# Designing a minibinder against acyl-homoserine-lactone synthase

The target is acyl-homoserine-lactone synthase from Hyphomicrobiales: MCRSPEPTMIEAFSLKTAHLFGDALASQAKLRHRAFVERRALIHSSYDGMEYDGFDTPAAVYLVWRDAALVVRGLIRVSPTSMPYMLKSYWPFLCQSRDLPQSFDIWEMTRVCVDHEFEPGLRKRIIPELLCGLQEFCLGNDVKAVVGVARRHLVDHYLREGVDWLGETAEIEGEEEAAFWIQTRYLRPSIHCDACKIFGSVLSLEPVTQQAAA

The starting binder sequence is: MDEELKKLYKQLDGLDEEFIEEVDETVKEMAEKGKSKQSMKLYLILAIEYQLIASKQDLEKLTGKELIEAIEYIIDNKEAFDALIDYFLKKYA

Modelled complex:
């Protein structure tokens, strides 16, 4: 069974284009509910098995990893720092070494999660593939850097090099997290591309099922 | 301000001269820095859509129903919205 040379395409959509992707908007909200409310037992805004927050706005772009049944199994939500974003709104004290960004050139990644009950062999590839898609998205849209808030060991594991920590760790929703900044060129570490056999372009701005039918 | 631009943005409830001047300065700067047409278009879409909705609702308190209603407003006003974006792209890209 040869699955390694053909990575799953990462699909990107906004609220304006979500209607082209079937149930992906709802599916990503259900994944967030499983990941943050059910599994981590966090107190987030949720209802009907879906998690939404005040940063699900027209300025958000969703990068999704969907399985063969078109269910979202991995997510990164990104928003430009020229618009309201979570680090600035909720945790500005995490950004100590430099001013909080406010630029279309710098975006925030949030809601990074995977479906922990999905196939372990495929599940381990989801974040590396999402990061490759994110880099592609950033390069195509002249985004030079990304910021976020996460646990240090997770950032170190997935991003490997080029991470600038913006301040000290603090307790954020029950976890010790810190704000980080990373240049776009470091979003695709070779160690993950090699391990996951990720080659070439992995981003699609159109639904993959339409491309497969052509 | 350009009379064509005034007519364009006044078709959309929630945009004012201060916001439009901010968008104009931003896209001008993007063009001066050699940013692509694709990145200018994405900025314009996100900035204008955000402003249209934020002028009507507190985005931090939206529910799923209100978010869907906001998306429907953008779709219902697509022609005016696209014309405003095209104006800036023609001017700078």
């Amino acid at each position: 069974m040869c699955r390694s040379p053909e990575p799953t395409m990462i699909e990107a959509f906004s609220l304006k284009t979500a209607h082209l992707f079937g149930d992906a908007l709802a599916s990503q909200a259900k994944l967030r509910h499983r990941a943050f409310v059910e599994r981590r037992a966090l107190i987030h805004s949720s209802y009907d098995g879906m998690e939404y927050d005040g940063f699900d706005t027209p300025a958000a772009v969703y990068l999704v990893w969907r399985d063969a049944a078109l269910v979202v199994r991995g997510l990164i939500r990104v928003s430009p720092t020229s618009m309201p974003y979570m680090l600035k709104s909720y945790w500005p004290f995490l950004c100590q070494s430099r001013d909080l960004p406010q630029s279309f050139d710098i975006w925030e990644m949030t809601r990074v999660c995977v479906d922990h009950e999905f196939e372990p062999g495929l599940r381990k590839r989801i974040i590396p593939e999402l990061l490759c898609g994110l880099q592609e998205f950033c390069l195509g849209n002249d985004v030079k850097a990304v910021v976020g808030v996460a646990r240090r060991h997770l950032v170190d594991h997935y991003l490997r090099e080029g991470v600038d920590w913006l301040g000290e760790t603090a307790e954020i929703e029950g976890e010790e997290e810190a704000a980080f900044w990373i240049q776009t060129r470091y979003l695709r570490p070779s160690i993950h591309c090699d391990a996951c056999k990720i080659f070439g372009s992995v981003l699609s701005l159109e639904p993959v099922t339409q491309q497969a039918a052509a | 301000m350009d009379e064509e631009l005034k007519k364009l943005y006044k078709q959309l409830d929630g945009l004012d001269e201060e916001f439009i001047e901010e968008v104009d300065e931003t896209v001008k700067e993007m063009a001066e820095k050699g940013k692509s047409k694709q990145s200018m278009k994405l900025y314009l879409i996100l900035a204008i859509e955000y402003q249209l909705i934020a002028s009507k609702q507190d985005l931090e308190k939206l529910t799923g129903k209100e978010l869907i209603e906001a998306i429907e407003y953008i779709i219902d006003n697509k022609e005016a919205f696209d014309a405003l974006i095209d104006y800036f792209l023609k001017k700078y890209a």

All structures and binding outcomes here are computed predictions, not experimental measurements.

## Candidate 1

Three binder residues change: tyrosine 43 to phenylalanine and leucine 46 to methionine in helix 3, and glutamate 60 to isoleucine in a loop. On the target, Tyr43 rests against Phe104, Leu46 meets Ala59, Pro80 and Trp107, and Glu60 grazes Gly54.

Predicted affinity falls, and the starting design remains the parent sequence. No reliable binding mode emerges, so the contacts cannot identify a cause.

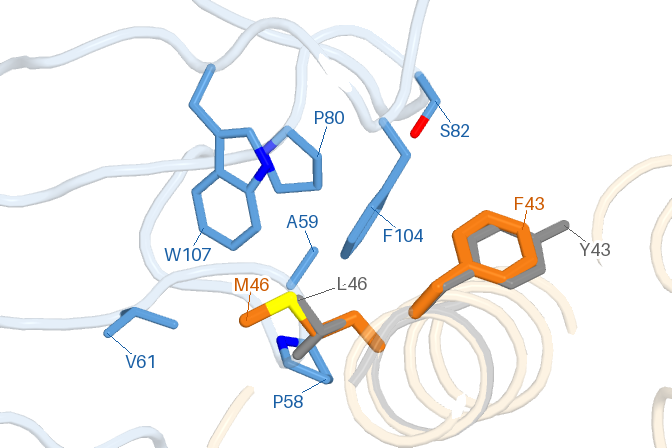
Leucine 46 to methionine and tyrosine 43 to phenylalanine, overlaid on the parent pose near target Phe104 and Trp107, with old side chains gray, new ones orange and target residues blue. Each close-up shows one of several predicted models, with close polar atoms joined by dashes; the description keeps to bonds found in a majority of the models.

## Candidate 2

The edits are tyrosine 43 to threonine and, in helix 4, phenylalanine 81 to leucine. The original rings touch target Phe104 and Lys16, respectively.

The calculation disfavors the pair, and the binder's placement is uncertain. Threonine may be too small to replace the ring against Phe104.

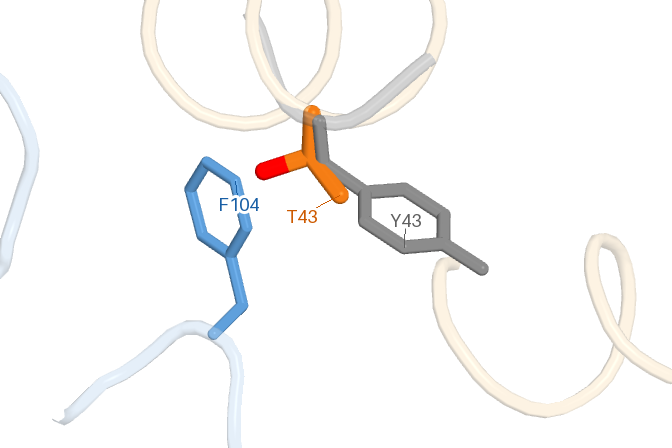
Tyrosine 43 to threonine, overlaid on the parent pose beside target Phe104.

## Candidate 3

Helix 3 receives leucine 46 to glutamine and glutamate 49 to lysine. Leu46 occupies the target's nonpolar patch at Trp107, while Glu49 lies against target Lys16 and Pro58.

These edits are predicted to be deleterious, with no dependable pose. Either a polar amide on that patch or a positive charge beside Lys16 could be responsible.

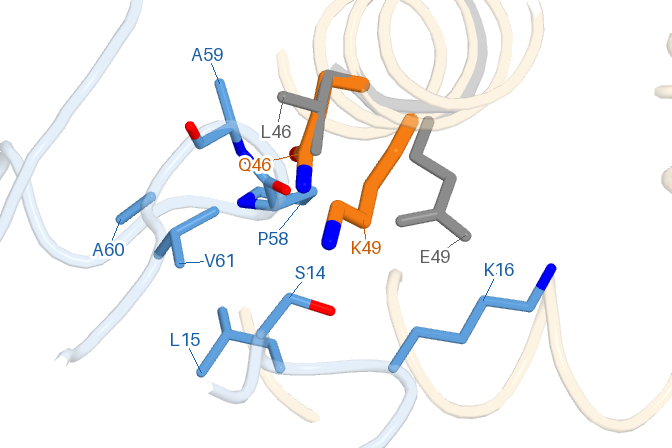
Leucine 46 to glutamine and glutamate 49 to lysine, overlaid on the parent pose near target Lys16, Pro58 and Ala59.

## Candidate 4

Here helix 3 carries leucine 42 to tyrosine and glutamate 49 to valine. Leu42 nestles among target Phe104, Trp107, Phe137 and Asn141, and Glu49 adjoins Lys16 and Pro58.

Predicted affinity falls, leaving the parent sequence unchanged. The pose is unresolved, but tyrosine might crowd the aromatic pocket, and valine offers Lys16 no opposite charge.

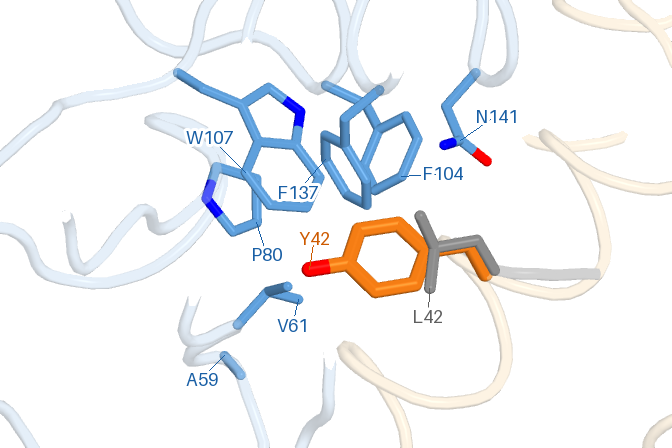
Leucine 42 to tyrosine, overlaid on the parent pose among target Phe104, Trp107, Phe137 and Asn141.

## Candidate 5

This candidate combines glutamate 49 to aspartate with isoleucine 75 to leucine in helix 4. Glu49 touches target Lys16 without a salt bridge, and Ile75 has no consistent partner.

Predicted affinity rises sharply, and this becomes the parent sequence. Asp49 forms a salt bridge with Lys16, and Leu75 reaches target His19. The shorter acid probably positions its charge better, although either edit could supply the gain.

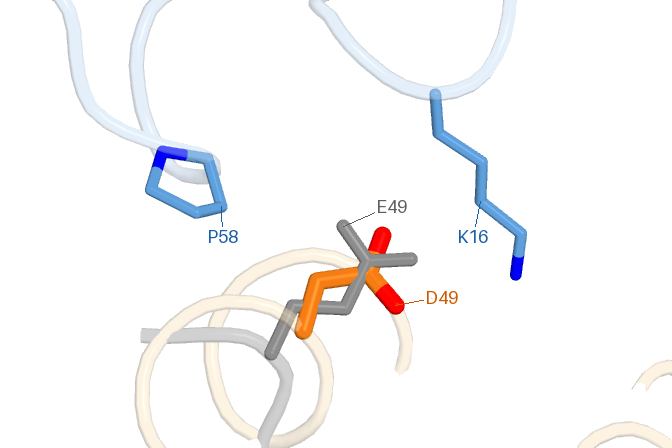
Glutamate 49 to aspartate, beside target Lys16 and Pro58.

## Candidate 6

The edits are alanine 47 to arginine and aspartate 49 to glutamate in helix 3, and isoleucine 71 to phenylalanine in helix 4. On the target, Ala47 skims Met83, Asp49 pairs with Lys16, and Ile71 contacts Leu15 and Lys16.

The set is disfavored by the calculation and discarded. Arg47 settles against Met83 and Phe71 adds target Pro58, but Glu49 loses the salt bridge. Extra packing apparently fails to replace a well-placed charge pair.

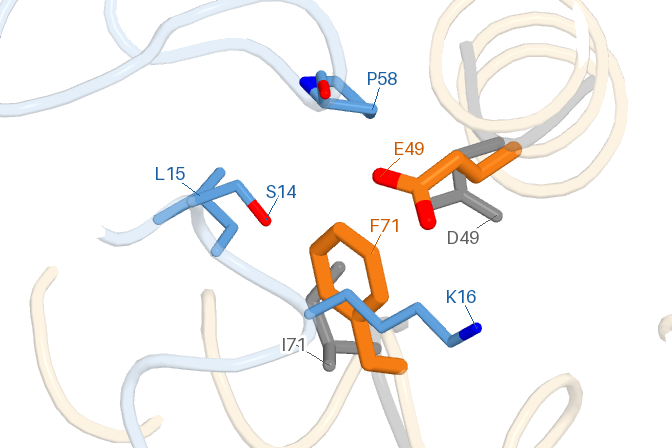
Isoleucine 71 to phenylalanine and aspartate 49 to glutamate, near target Leu15, Lys16 and Pro58.

## Candidate 7

Serine 39 to asparagine in helix 3 accompanies leucine 75 to proline. Ser39 hydrogen-bonds to the backbone of target Asn141 and touches Asp142, while Leu75 meets target His19.

The pair is predicted to be strongly deleterious. Asn39 preserves serine's contacts, whereas Pro75 loses His19. Proline lacks the backbone amide hydrogen a helix needs, making it the likelier cause.

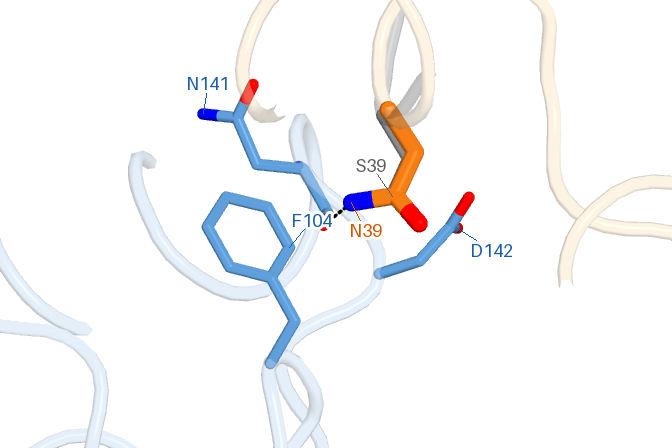
Serine 39 to asparagine, near target Asn141 and Asp142.

## Candidate 8

The edits are lysine 35 to asparagine, in the loop before helix 3, and glutamine 38 to threonine, within that helix. Lys35 forms a salt bridge with target Asp105 and touches Asp142; Gln38 hydrogen-bonds to target Asn141.

Predicted affinity falls steeply. The binder docks differently, with Asn35 at target His19 and Gly22, and Thr38 at target Met50. Removing both polar links plausibly releases this end of the interface.

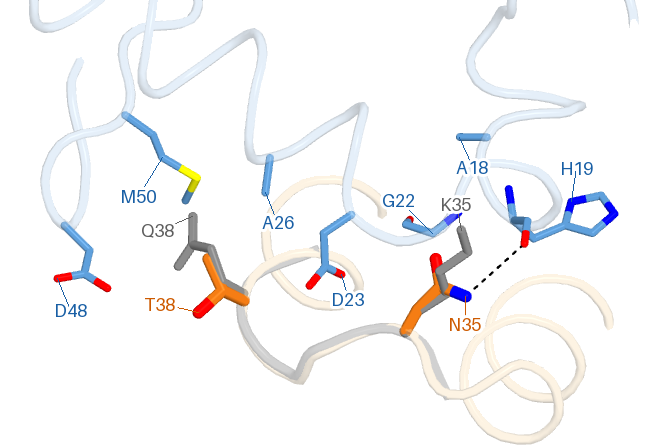
Lysine 35 to asparagine and glutamine 38 to threonine near target His19, Gly22 and Met50, with the parent overlaid on the new pose.

## Candidate 9

Two loop residues change: lysine 35 to isoleucine and leucine 59 to isoleucine. Lys35 pairs with target Asp105, and Leu59 leans on target Thr57.

The calculation strongly disfavors this candidate. The pose shifts, bringing Ile35 to target His19 and Gly22, and Ile59 to target Met83 and Pro84. As in candidate 8, losing the positive charge may remove an anchor.

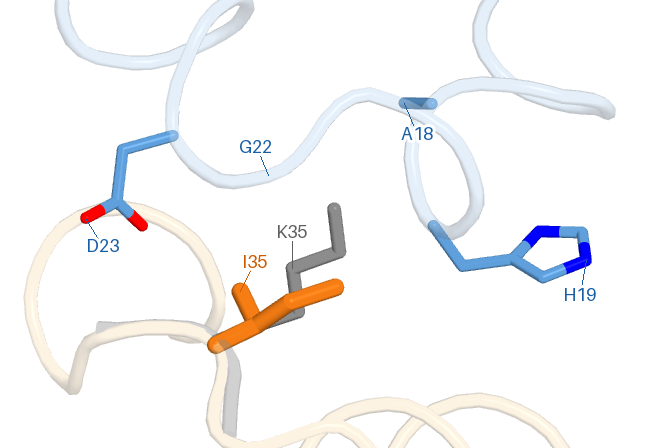
Lysine 35 to isoleucine near target His19 and Gly22, with the parent overlaid on the new pose.

## Candidate 10

Leucine 46 to phenylalanine joins leucine 67 to alanine in helix 4. In the parent sequence, Leu46 contacts target Ala59, Phe104 and Trp107, and Leu67 contacts target Leu15 and Asp56.

A large fall in predicted affinity follows, and no trustworthy pose is found. The ring may fit poorly, or alanine may leave a gap beside Leu15.

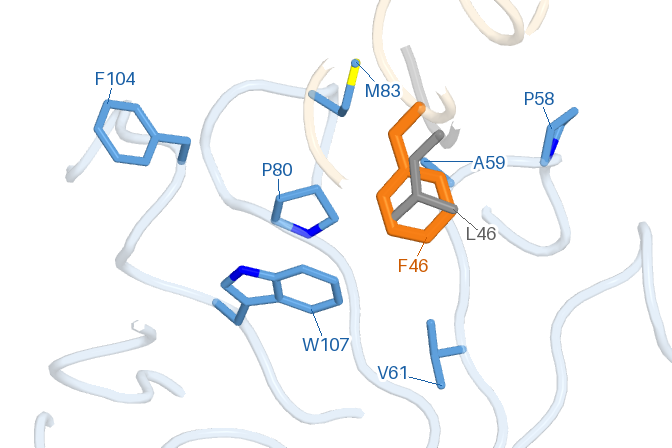
Leucine 46 to phenylalanine, near target Ala59, Pro80, Phe104 and Trp107.

## Candidate 11

The edits are lysine 35 to arginine and, in helix 4, isoleucine 68 to glutamate. Lys35 bridges to target Asp105 and touches Asp142, while Ile68 makes no lasting target contact.

The pair is predicted to be beneficial and enters the parent sequence. Arg35 forms salt bridges with both aspartates and hydrogen-bonds to the backbone of target Asn141 and Asp142. Glu68 still has no steady partner, so arginine's broad, multi-donor guanidinium group is the likelier explanation.

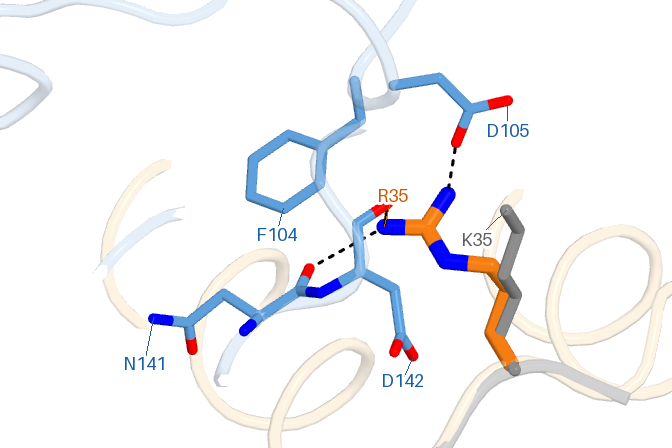
Lysine 35 to arginine, near target Asp105, Asn141 and Asp142.

## Candidate 12

Leucine 42 to arginine comes with two loop edits, serine 36 to asparagine and leucine 62 to phenylalanine. Leu42 fills the target's aromatic pocket, Ser36 hydrogen-bonds to target Asp142 through backbone and side chain, and Leu62 brushes target Asp56.

Predicted affinity falls markedly. Arg42 loses target Phe137, Asn36 retains only the backbone bond, and Phe62 stays peripheral. Binder Gln38 and Ser39 also lose their hydrogen bonds to target Asn141. A charge in the nonpolar pocket probably disturbs its surroundings.

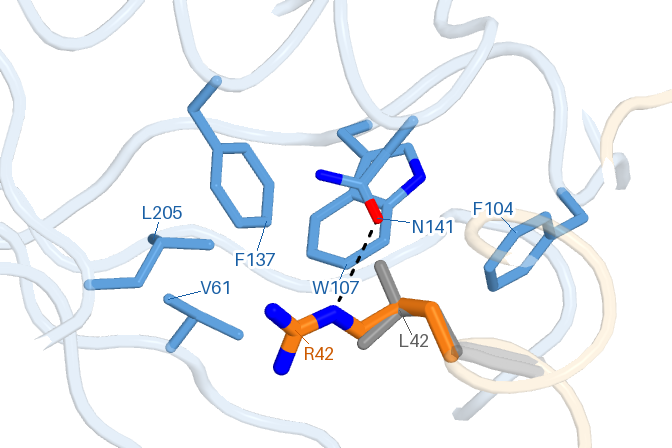
Leucine 42 to arginine, among target Phe104, Trp107, Phe137 and Asn141.

## Candidate 13

The edits are leucine 46 to phenylalanine, leucine 59 to asparagine and isoleucine 71 to glutamine. On the target, Leu46 meets Ala59, Phe104 and Trp107, Leu59 meets Thr57, and Ile71 meets Leu15.

Together they are predicted to be strongly deleterious. Phe46 adds target Val61 and Pro80, but Asn59 loses its hold and Gln71 makes only glancing contacts. The polar replacements likely sacrifice hydrophobic packing, and the ring may displace binder Leu42, which loses target Phe137.

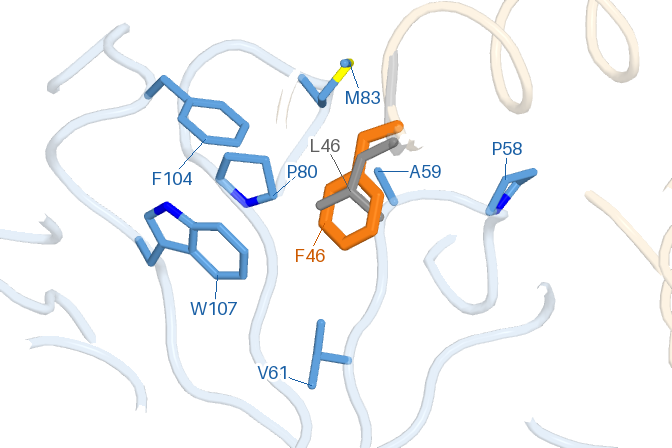
Leucine 46 to phenylalanine, near target Val61, Pro80, Phe104 and Trp107.

## Candidate 14

This candidate carries leucine 59 to isoleucine, isoleucine 71 to methionine and phenylalanine 81 to leucine. Leu59 touches target Thr57, Ile71 touches target Leu15, and Phe81 now only grazes target Lys16.

The calculation favors the set, which becomes the parent sequence. Ile59 adds target Pro58, Met71 adds target Leu25, and Leu81 remains marginal. Binder Asp82 also gains a salt bridge with Lys16. Better nonpolar fit is a plausible cause, though no edit is isolated. The result also points to position 35 as candidate 9's problem.

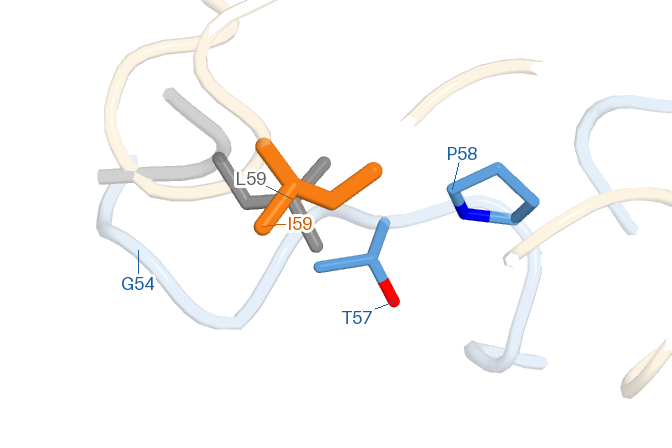
Leucine 59 to isoleucine, near target Thr57 and Pro58.

## Candidate 15

The edits are leucine 42 to glutamine, aspartate 49 to glycine and glutamate 60 to leucine. Leu42 sits in the target's aromatic pocket, Asp49 pairs with target Lys16, and Glu60 skims target Gly54.

Predicted affinity drops substantially, and the binder finds no convincing pose. The likely costs are a polar group in the pocket, a lost salt bridge and a helix loosened by glycine.

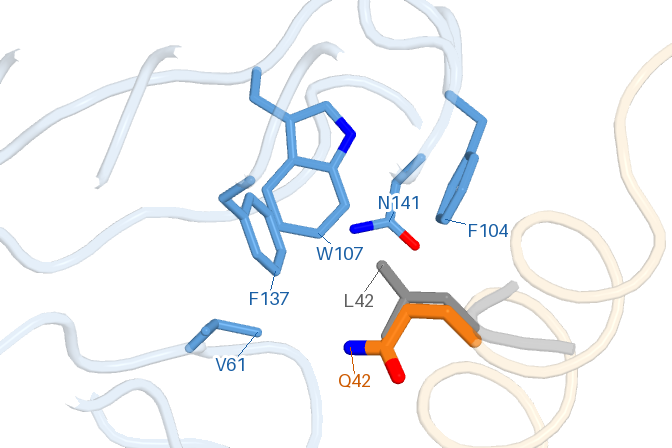
Leucine 42 to glutamine, overlaid on the parent pose near target Phe104, Trp107 and Phe137.

## Candidate 16

Helix 4 receives glycine 64 to tryptophan and methionine 71 to phenylalanine. Gly64 lightly touches target Tyr52, and Met71 lies against target Leu15 and Leu25.

This pair is heavily disfavored by the calculation. Trp64 reaches target Ala26, Ala29, Tyr47, Met50 and Tyr52. However, Phe71 trades Leu25 for target Ala18 and His19, and binder Leu67 loses Leu25 and Tyr52. The rings may push the helix out of position despite their new contacts.

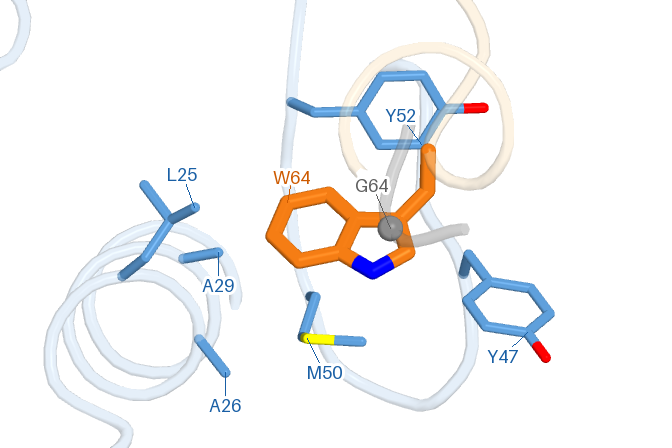
Glycine 64 to tryptophan, near target Ala26, Ala29, Tyr47, Met50 and Tyr52.

## Candidate 17

The edits are arginine 35 to glutamine and leucine 67 to isoleucine. Arg35 here bridges to target Asp105 and touches Asp142, close to the like charge of target Lys144. Leu67 contacts target Leu15, Leu25 and Tyr52.

Predicted affinity falls sharply. The binder relocates, placing Gln35 by target Ala18, His19 and Gly22, and Ile67 on target Phe55. Every uncharged replacement at position 35 accompanies a changed pose, suggesting that its charge orients the binder.

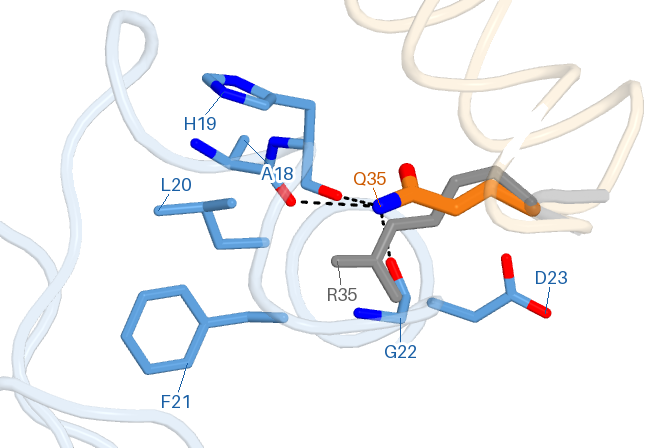
Arginine 35 to glutamine near target Ala18, His19 and Gly22, with the parent overlaid on the new pose.

## What the target wants from a binder

Candidate 14 is the best design, with a confidently modelled interface and far higher predicted affinity than the start. It accumulates the edits of candidates 5, 11 and 14: MDEELKKLYKQLDGLDEEFIEEVDETVKEMAEKGRSKQSMKLYLILAIDYQLIASKQDIEKLTGKELEEAMEYILDNKEALDALIDYFLKKYA

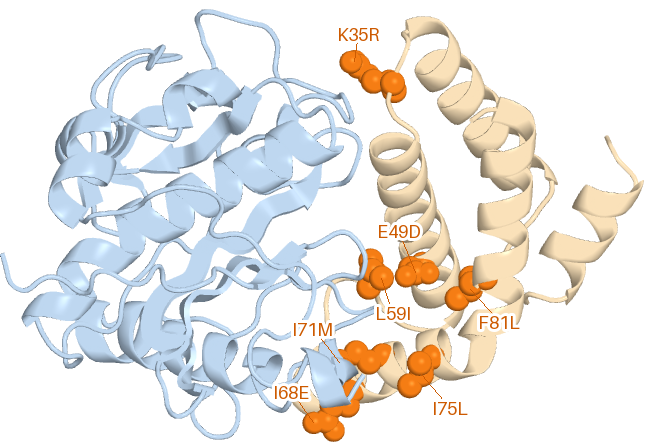
The final complex, with the target pale blue, the binder pale orange and side chains that differ from the start as orange spheres.

The predictions favor a hydrophobic center held by charged anchors. Binder position 35 needs a positive side chain, preferably arginine, facing target Asp105, with binder Ser36, Gln38 and Ser39 hydrogen-bonding to target Asn141 and Asp142. Aspartate at binder position 49, supported by Asp82, complements target Lys16.

In the center, the favored designs keep leucines at binder positions 42 and 46 against the target surface around Trp107, with binder Tyr43 on target Phe104 and binder Tyr50 on target Met83 and Pro84. Aliphatic binder residues complete the modelled interface: Ile59 at target Thr57 and Pro58, Leu67 and Met71 at target Leu15 and Leu25, and Leu75 at target His19.

Although edits were always tested in combination, the predictions argue against neutralizing either anchor, placing polar or aromatic side chains at binder positions 42, 46 or 71, and adding proline, glycine or excess bulk to the contacting helices.